Substitutions in a minibinder against a LiaF-like domain

The target was a cell wall-active antibiotics response LiaF-like C-terminal domain-containing protein from a termite gut metagenome, and its sequence here may cover only one domain: MVHSEVTFGAVKQIVVDPIFKGADIKTTFGSTLIDLRRTSLENPETYIDVESTFSSIELFVPNTWMVVSKANADFGGIDDKRFHSGFIEIDNSRKVIIRGKLVFSGLEIKN

The starting design was a 63-residue, three-helix minibinder: RNYIERSADRFLREIEGMDDDERERAVRKAIDELYQIQDDYDLDEDIDEAIDEFIDALEEILN

Folding the sequences together gives this model.
């Protein structure tokens, strides 16, 4: 389980756990970068809980993962900018669900 | 202090592209969130003052 909290700062975290069990991200007047490209999913549903205010969040996520965005955004949002080319097969049996709240904050999903 | 000043500059530029109704809602929401941050955290005097300056600039927009 990944825990990241930053206030008035920046954090970068590369997740190397064999299995990603979820994340709890809180950012206020800051920036957070979480890199998930070296971990794997095992469970049908894995949650990323976000609380972000006056902040930016970058998630580096394999383009084979199914990501579902269910966070509430007020003056902000979630933008999935992952590149999918060729025969990239998305595994929809294992989902990452982003939930929580973003206020004056953006969350970008990249690969 | 630098994070707050940069965030304020970015926010003020972003609201210039909004219509008058949406800009007012954004500014009022921003003021509410800034007060909430001051209530939620035990802030250093420098940070508190920077947030106060941000609030003052926003209130000037509202008249």
């Amino acid at each position: 389980m990944v825990h990241s909290e930053v206030t008035f700062g920046a954090v970068k975290q590369i997740v190397v756990d064999p299995i990603f069990k979820g994340a709890d991200i809180k950012t206020t007047f800051g920036s957070t970068l979480i890199d998930l490209r070296r971990t794997s999913l095992e469970n049908p549903e894995t949650y990323i809980d976000v609380e972000s205010t006056f902040s930016s969040i970058e998630l580096f996520v394999p383009n084979t993962w199914m990501v579902v965005s269910k966070a509430n955004a007020d003056f902000g949002g979630i933008d999935d900018k992952r590149f999918h080319s060729g025969f990239i097969e998305i595994d929809n049996s294992r989902k990452v669900i982003i939930r929580g709240k973003l206020v004056f904050s953006g969350l970008e999903i990249k690969n | 202090r630098n994070y707050i000043e940069r965030s304020a500059d970015r926010f003020l530029r972003e609201i210039e592209g909004m219509d008058d109704d949406e800009r007012e809602r954004a500014v009022r929401k921003a003021i509410d969130e800034l007060y909430q941050i001051q209530d939620d955290y035990d802030l250093d005097e420098d940070i508190d003052e920077a947030i106060d300056e941000f609030i003052d600039a926003l209130e000037e927009i509202l008249n």

The site combined strand residues, including T7, T28, T53, D74 and V103, with loop phenylalanines F8, F29, F54, F75 and F104. Both chains had a phenylalanine at position 54, so I always specify which is meant. All structures and binding outcomes here came from computation, with no experiments behind them. A script chose the substitutions, and each variant was built on and compared with the baseline, the best design up to that point.

The first variant was I47N, in the binder's third helix, where isoleucine rested against target F8. It was predicted to bind better and became the baseline. Asparagine touched the same ring, so the contacts did not explain the gain, though a small polar side chain may have suited a partly exposed position.

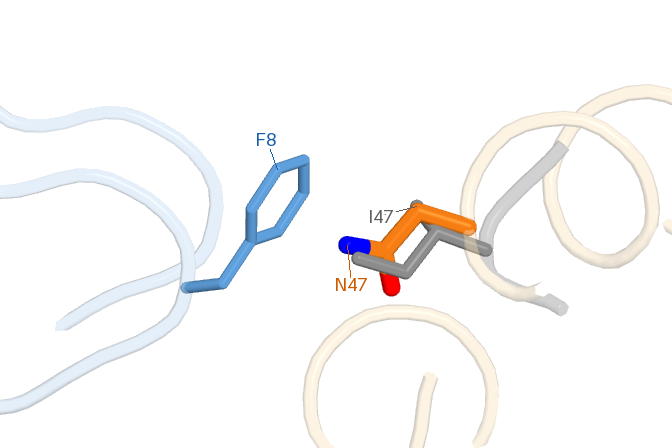
I47N beside target F8, with the old side chain in gray, the new one in orange and target residues in blue. Only one of the repeated predictions is pictured each time, with dashes for its possible hydrogen bonds; the text follows the consensus of the predictions, so the two can differ.

E33R+L43N changed a second-helix glutamate that lay against target V103 and a loop leucine that touched target F8. Predicted binding was worse. R33 added a hydrogen bond to target T53 and contact with target F54, but brought its positive charge near target K101, while N43 lost hold of F8. Either the repulsion or the lost hydrophobic contact could have outweighed the additions.

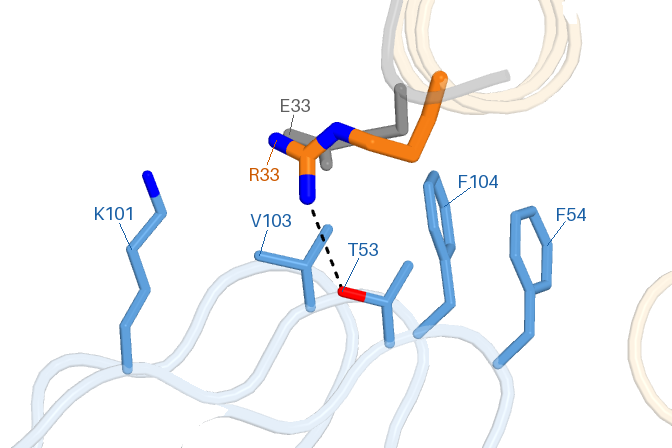
E33R with target T53, F54, K101, V103 and F104.

K29L replaced a second-helix lysine lying across target F75, V103 and F104. The variant was predicted to bind about as well as the baseline and was not kept. Leucine stayed on both rings and exchanged V103 for target D74, suggesting that lysine's hydrocarbon stem mattered more here than its charge.

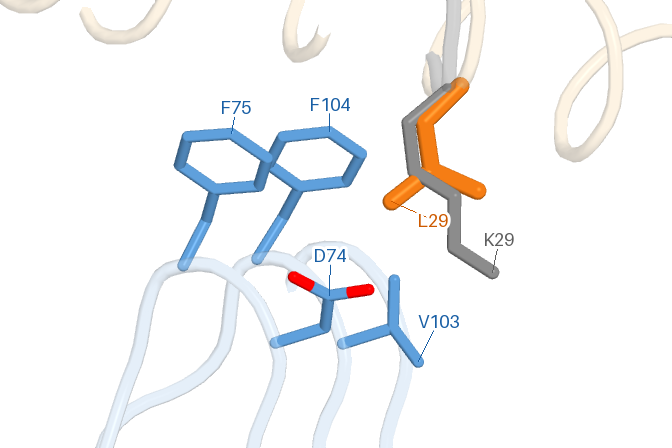
K29L with target D74, F75, V103 and F104.

Next came Y3L+A30I. The first-helix tyrosine had covered target F8, G9 and F29, and the second-helix alanine sat against target F104. This pair was predicted to bind far worse. L3 reached only F8, and I30 met target F54 instead of F104. Binder R10 and E14 picked up F104, but binder R25 and K29 came off target F75, and K29 off F104 too. Added bulk at position 30 may have shifted the helix, although losing the tyrosine could also have been costly.

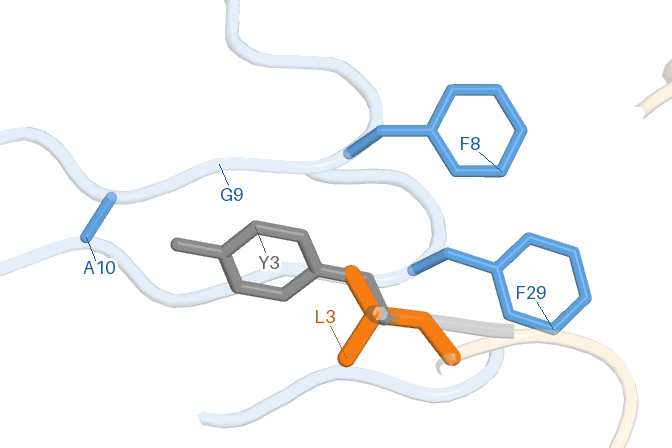
Y3L with target F8, G9, A10 and F29.

E33D shortened the binder glutamate next to target V103 by one methylene. On its own, this made predicted binding far worse. Aspartate only grazed target F54, V103 and F104, and binder I37 lost target T28. Since the charge was unchanged, length probably mattered: glutamate could lay its stem on the valine while holding its carboxylate clear. Aspartate is also less favorable in a helix.

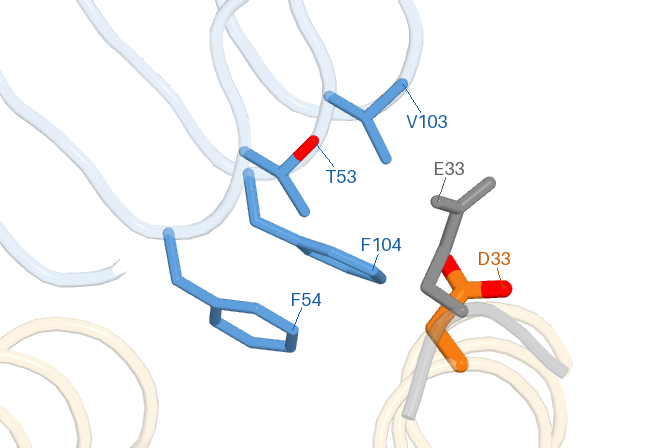
D33 in place of E33, with target T53, F54, V103 and F104.

With N47Y, an aromatic ring replaced the binder asparagine beside target F8. The variant was predicted to bind worse. Tyrosine still touched F8 but found no other partner, so its extra surface apparently offered nothing useful.

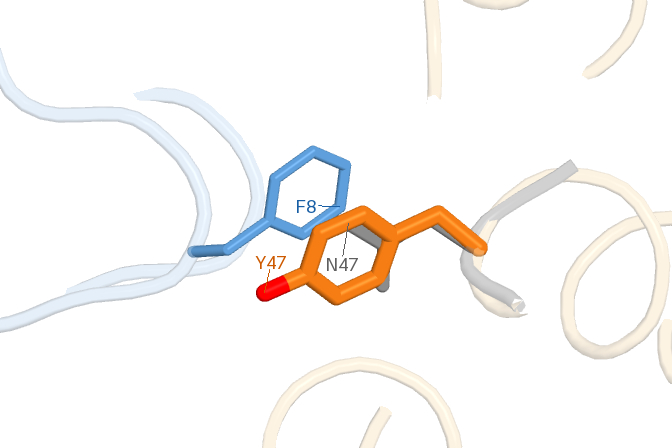
N47Y next to target F8.

R25A+N47R changed that same asparagine along with a second-helix arginine, which formed a salt bridge to target D74 and leaned on target F75. Binding was again predicted to be worse. A25 lost the bridge and hardly reached F75, while R47 kept the F8 contact. Removing arginine's charge and long stem was a plausible cause, but the two substitutions were not separated.

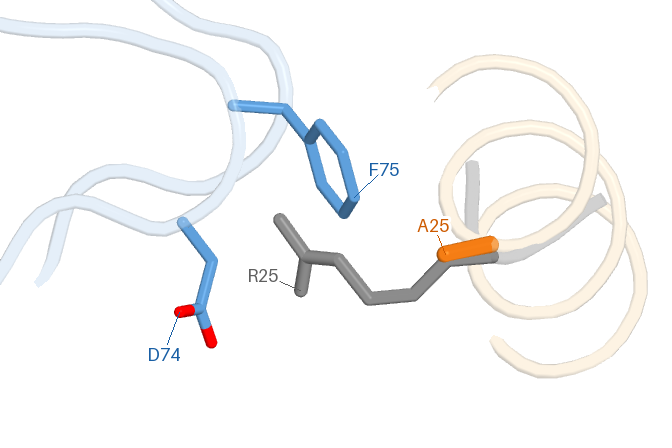
R25A with target D74 and F75.

A30I+L34I altered neighboring turns of the second helix, where alanine met target F104 and leucine met target F29 and F54. The prediction was for far worse binding. I30 touched target F54 and F104, but I34 lost F29. Binder R25 also left target D74 and F75, and binder K29 ended up near the like charge of target K101. Isoleucine branches close to the backbone, which may have prevented the helix from seating closely.

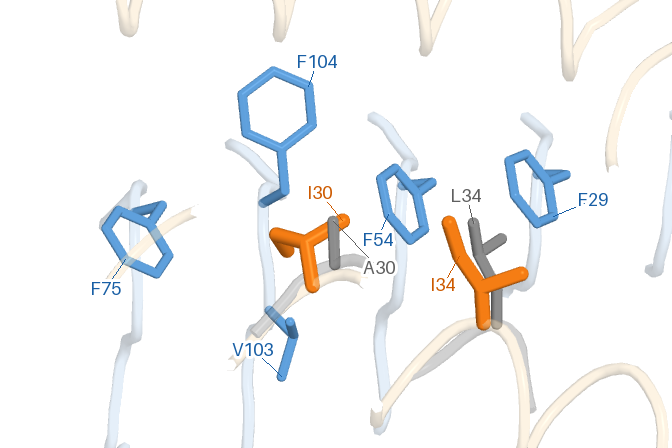
A30I+L34I with target F29, F54, F75, V103 and F104.

In R25Y+F54Y, tyrosines replaced the binder arginine at target D74 and F75 and the binder's third-helix F54, which touched target F29 and F54. This variant was predicted to bind far worse. Its position on the target was too uncertain for contacts to be read. Losing the salt bridge or putting a hydroxyl into a hydrophobic cluster might each have contributed.

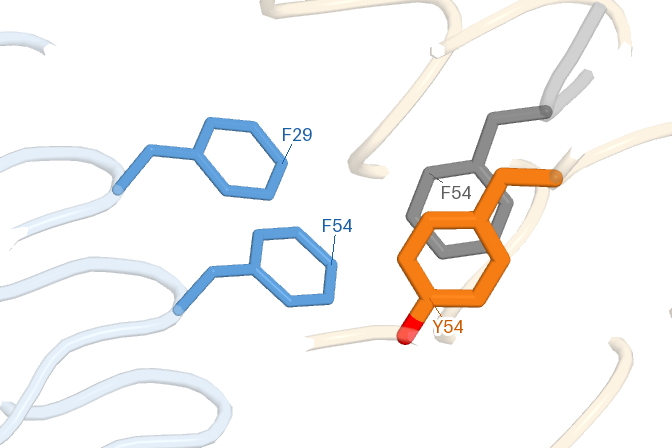
Binder substitution F54Y with target F29 and F54.

L12Y+N47I changed a first-helix leucine that had no consistent contact with the target and restored the original isoleucine beside target F8. It was predicted to bind worse. Y12 also stayed off the target, and I47 touched F8 as before. The result agreed with the earlier preference for asparagine, though Y12 could have affected the binder's own fold.

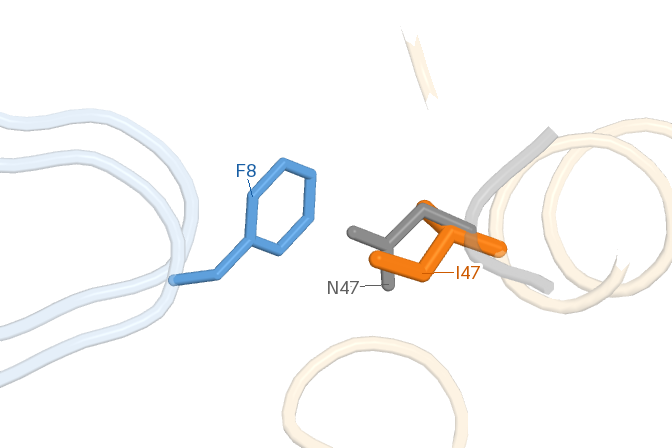
N47I beside target F8.

E22Y+I37A involved two second-helix residues, a glutamate that just brushed target F75 and an isoleucine against target T28 and F29. Predicted binding was essentially unchanged, and the baseline stayed. Y22 settled against F75, while A37 only skimmed F29. Elsewhere, binder F11 gained target F54 and binder Y41 drew against T28, but binder M18 left F75 and binder R25 lost its salt bridge. Gains and losses may have canceled.

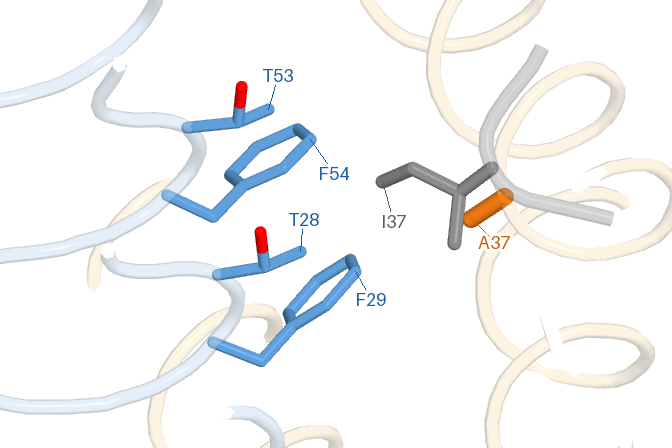
I37A with target T28, F29, T53 and F54.

E33H+Y41H put histidines in place of the glutamate at target V103 and a loop tyrosine that touched target T7 and hydrogen-bonded to target T28. The pair was predicted to bind worse. The histidines kept the V103 and T7 contacts, but the hydrogen bond disappeared, probably because H41 was too short. Loss of the negative charge at position 33 may also have counted.

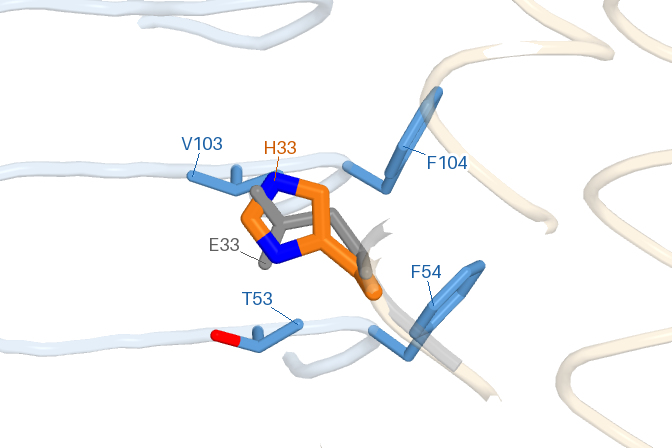
E33H with target T53, F54, V103 and F104.

K29Q+E33S changed the binder lysine spanning target F75, V103 and F104 together with the glutamate that also touched V103. Far worse binding was predicted. Q29 held both rings but not the valine, and S33 made only glancing contacts. Because leucine at position 29 had given up V103 without a predicted penalty, the short serine was the likelier cause, echoing E33D.

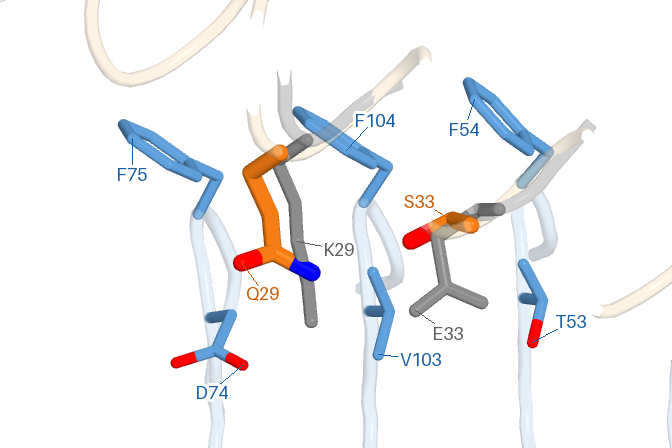
K29Q+E33S with target T53, F54, D74, F75, V103 and F104.

E22R+L34R introduced arginines at the glutamate on the fringe of target F75 and the leucine against target F29 and F54. The variant was predicted to bind far worse, and no reliable arrangement of the complex emerged. Burying a charge between phenylalanines is costly, which made L34R the more natural suspect, although it was not tested alone.

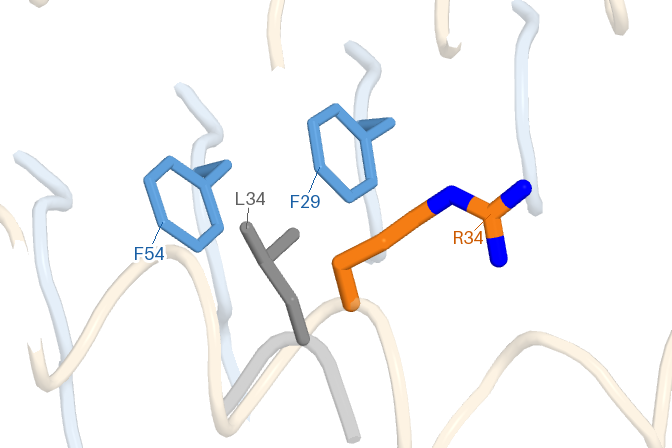
L34R with target F29 and F54.

E33L+F54K made the binder position beside target V103 hydrophobic and put a charge in place of the binder ring that met target F29 and F54. Predicted binding was far worse than the baseline's. L33 touched target F54, V103 and F104, but K54 made no lasting contact with the target. Losing the aromatic ring could have damaged both the interface and the binder's core, masking whatever leucine did.

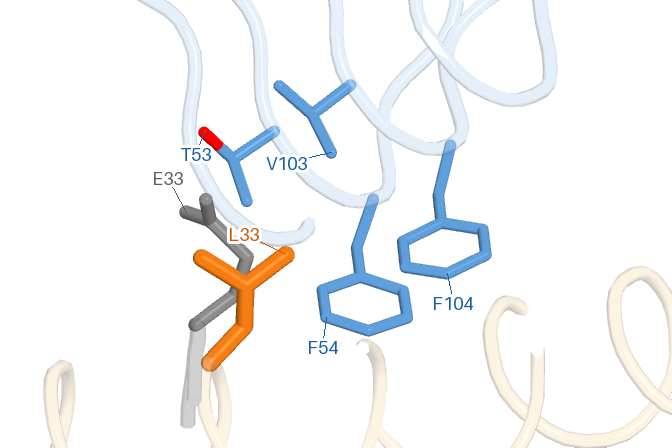
E33L with target T53, F54, V103 and F104.

E22F+E33W placed aromatics at the binder glutamates near target F75 and V103, respectively. This too was predicted to bind far worse. F22 lay against F75, and W33 spread over target T53, F54, V103 and F104. However, binder R25 lost target D74 and F75, and binder I37 lost target T28. The large rings seemed to win local contacts at the expense of the wider fit.

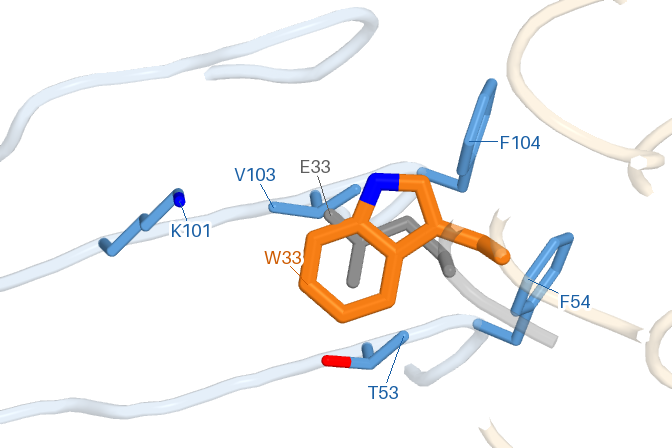
E33W with target T53, F54, K101, V103 and F104.

S7E+E14K changed the first helix, where serine touched target F29 and glutamate had no regular partner on the target. The variant was predicted to bind better and became the baseline. E7 reached both F29 and target F54, while K14 brushed target F75 and G76. Binder R6 and R10 gained hydrogen bonds to target S31 and S56, respectively, and binder Y41 drew against target T28. Glutamate's longer stem may have filled space while its charge helped orient the nearby arginines, but neither substitution could be credited alone.

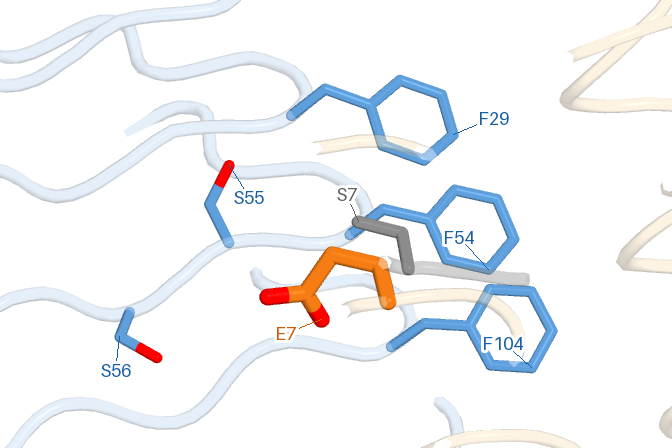
S7E with target F29, F54, S55, S56 and F104.

I4V+L43V trimmed a first-helix isoleucine touching target F8 and F29 and the loop leucine touching F8. It was predicted to bind better, and both substitutions were kept. The valines preserved those contacts, and binder Y3 additionally reached target G30. Smaller hydrophobic side chains may have let this end of the binder settle closer.

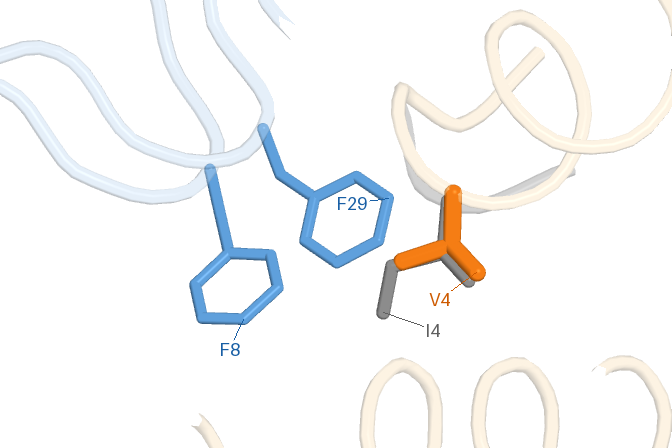
I4V with target F8 and F29.

That variant was the best overall, carrying I4V+S7E+E14K+L43V+I47N. It was predicted to bind far better than the starting design, with a confidently modelled interface: RNYVEREADRFLRKIEGMDDDERERAVRKAIDELYQIQDDYDVDEDNDEAIDEFIDALEEILN

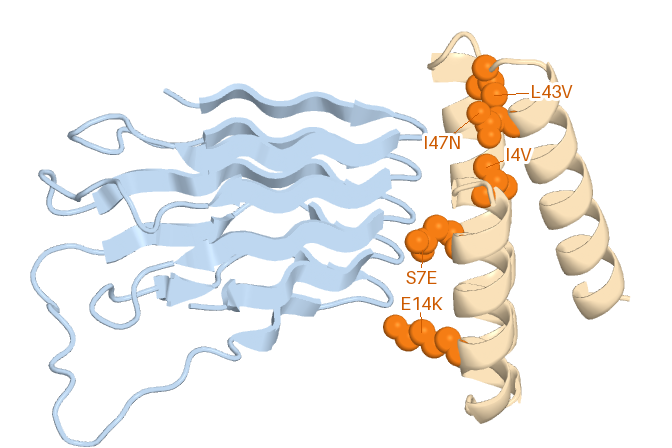
The final complex, with the target in pale blue, the binder in pale orange and side chains that differ from the start as orange spheres.

For this target, the predictions favored closely fitted hydrophobic coverage of the loop phenylalanines. Around target F8 and F29, that meant binder Y3, valines at 4 and 43, and I51, with a small polar asparagine at 47. Around target F29 and F54, it meant leucine at binder position 34 and phenylalanine at binder position 54. Target F104 was covered by binder F11 and a small alanine at 30.

The favored polar residues often used their stems as well as their tips. Binder E33 lay on target V103, and every variant replacing it was predicted to bind worse, although only aspartate was tried alone. Binder E7 lay against target F29 and F54. In the final model, binder R25 and K29 covered target F75 and formed salt bridges to target D74, while binder R6, R10 and Y41 hydrogen-bonded to target S31, S56 and T28, respectively. Binder position 29 tolerated leucine, and 37 tolerated alanine when paired with E22Y.

The predictions argued against shortening binder position 33 and, less directly because those substitutions came in pairs, against bulk at 30, charge at 34 or 54, and positive charge near target K101. Extra contacts alone did not ensure better predicted binding, particularly when existing ones were displaced.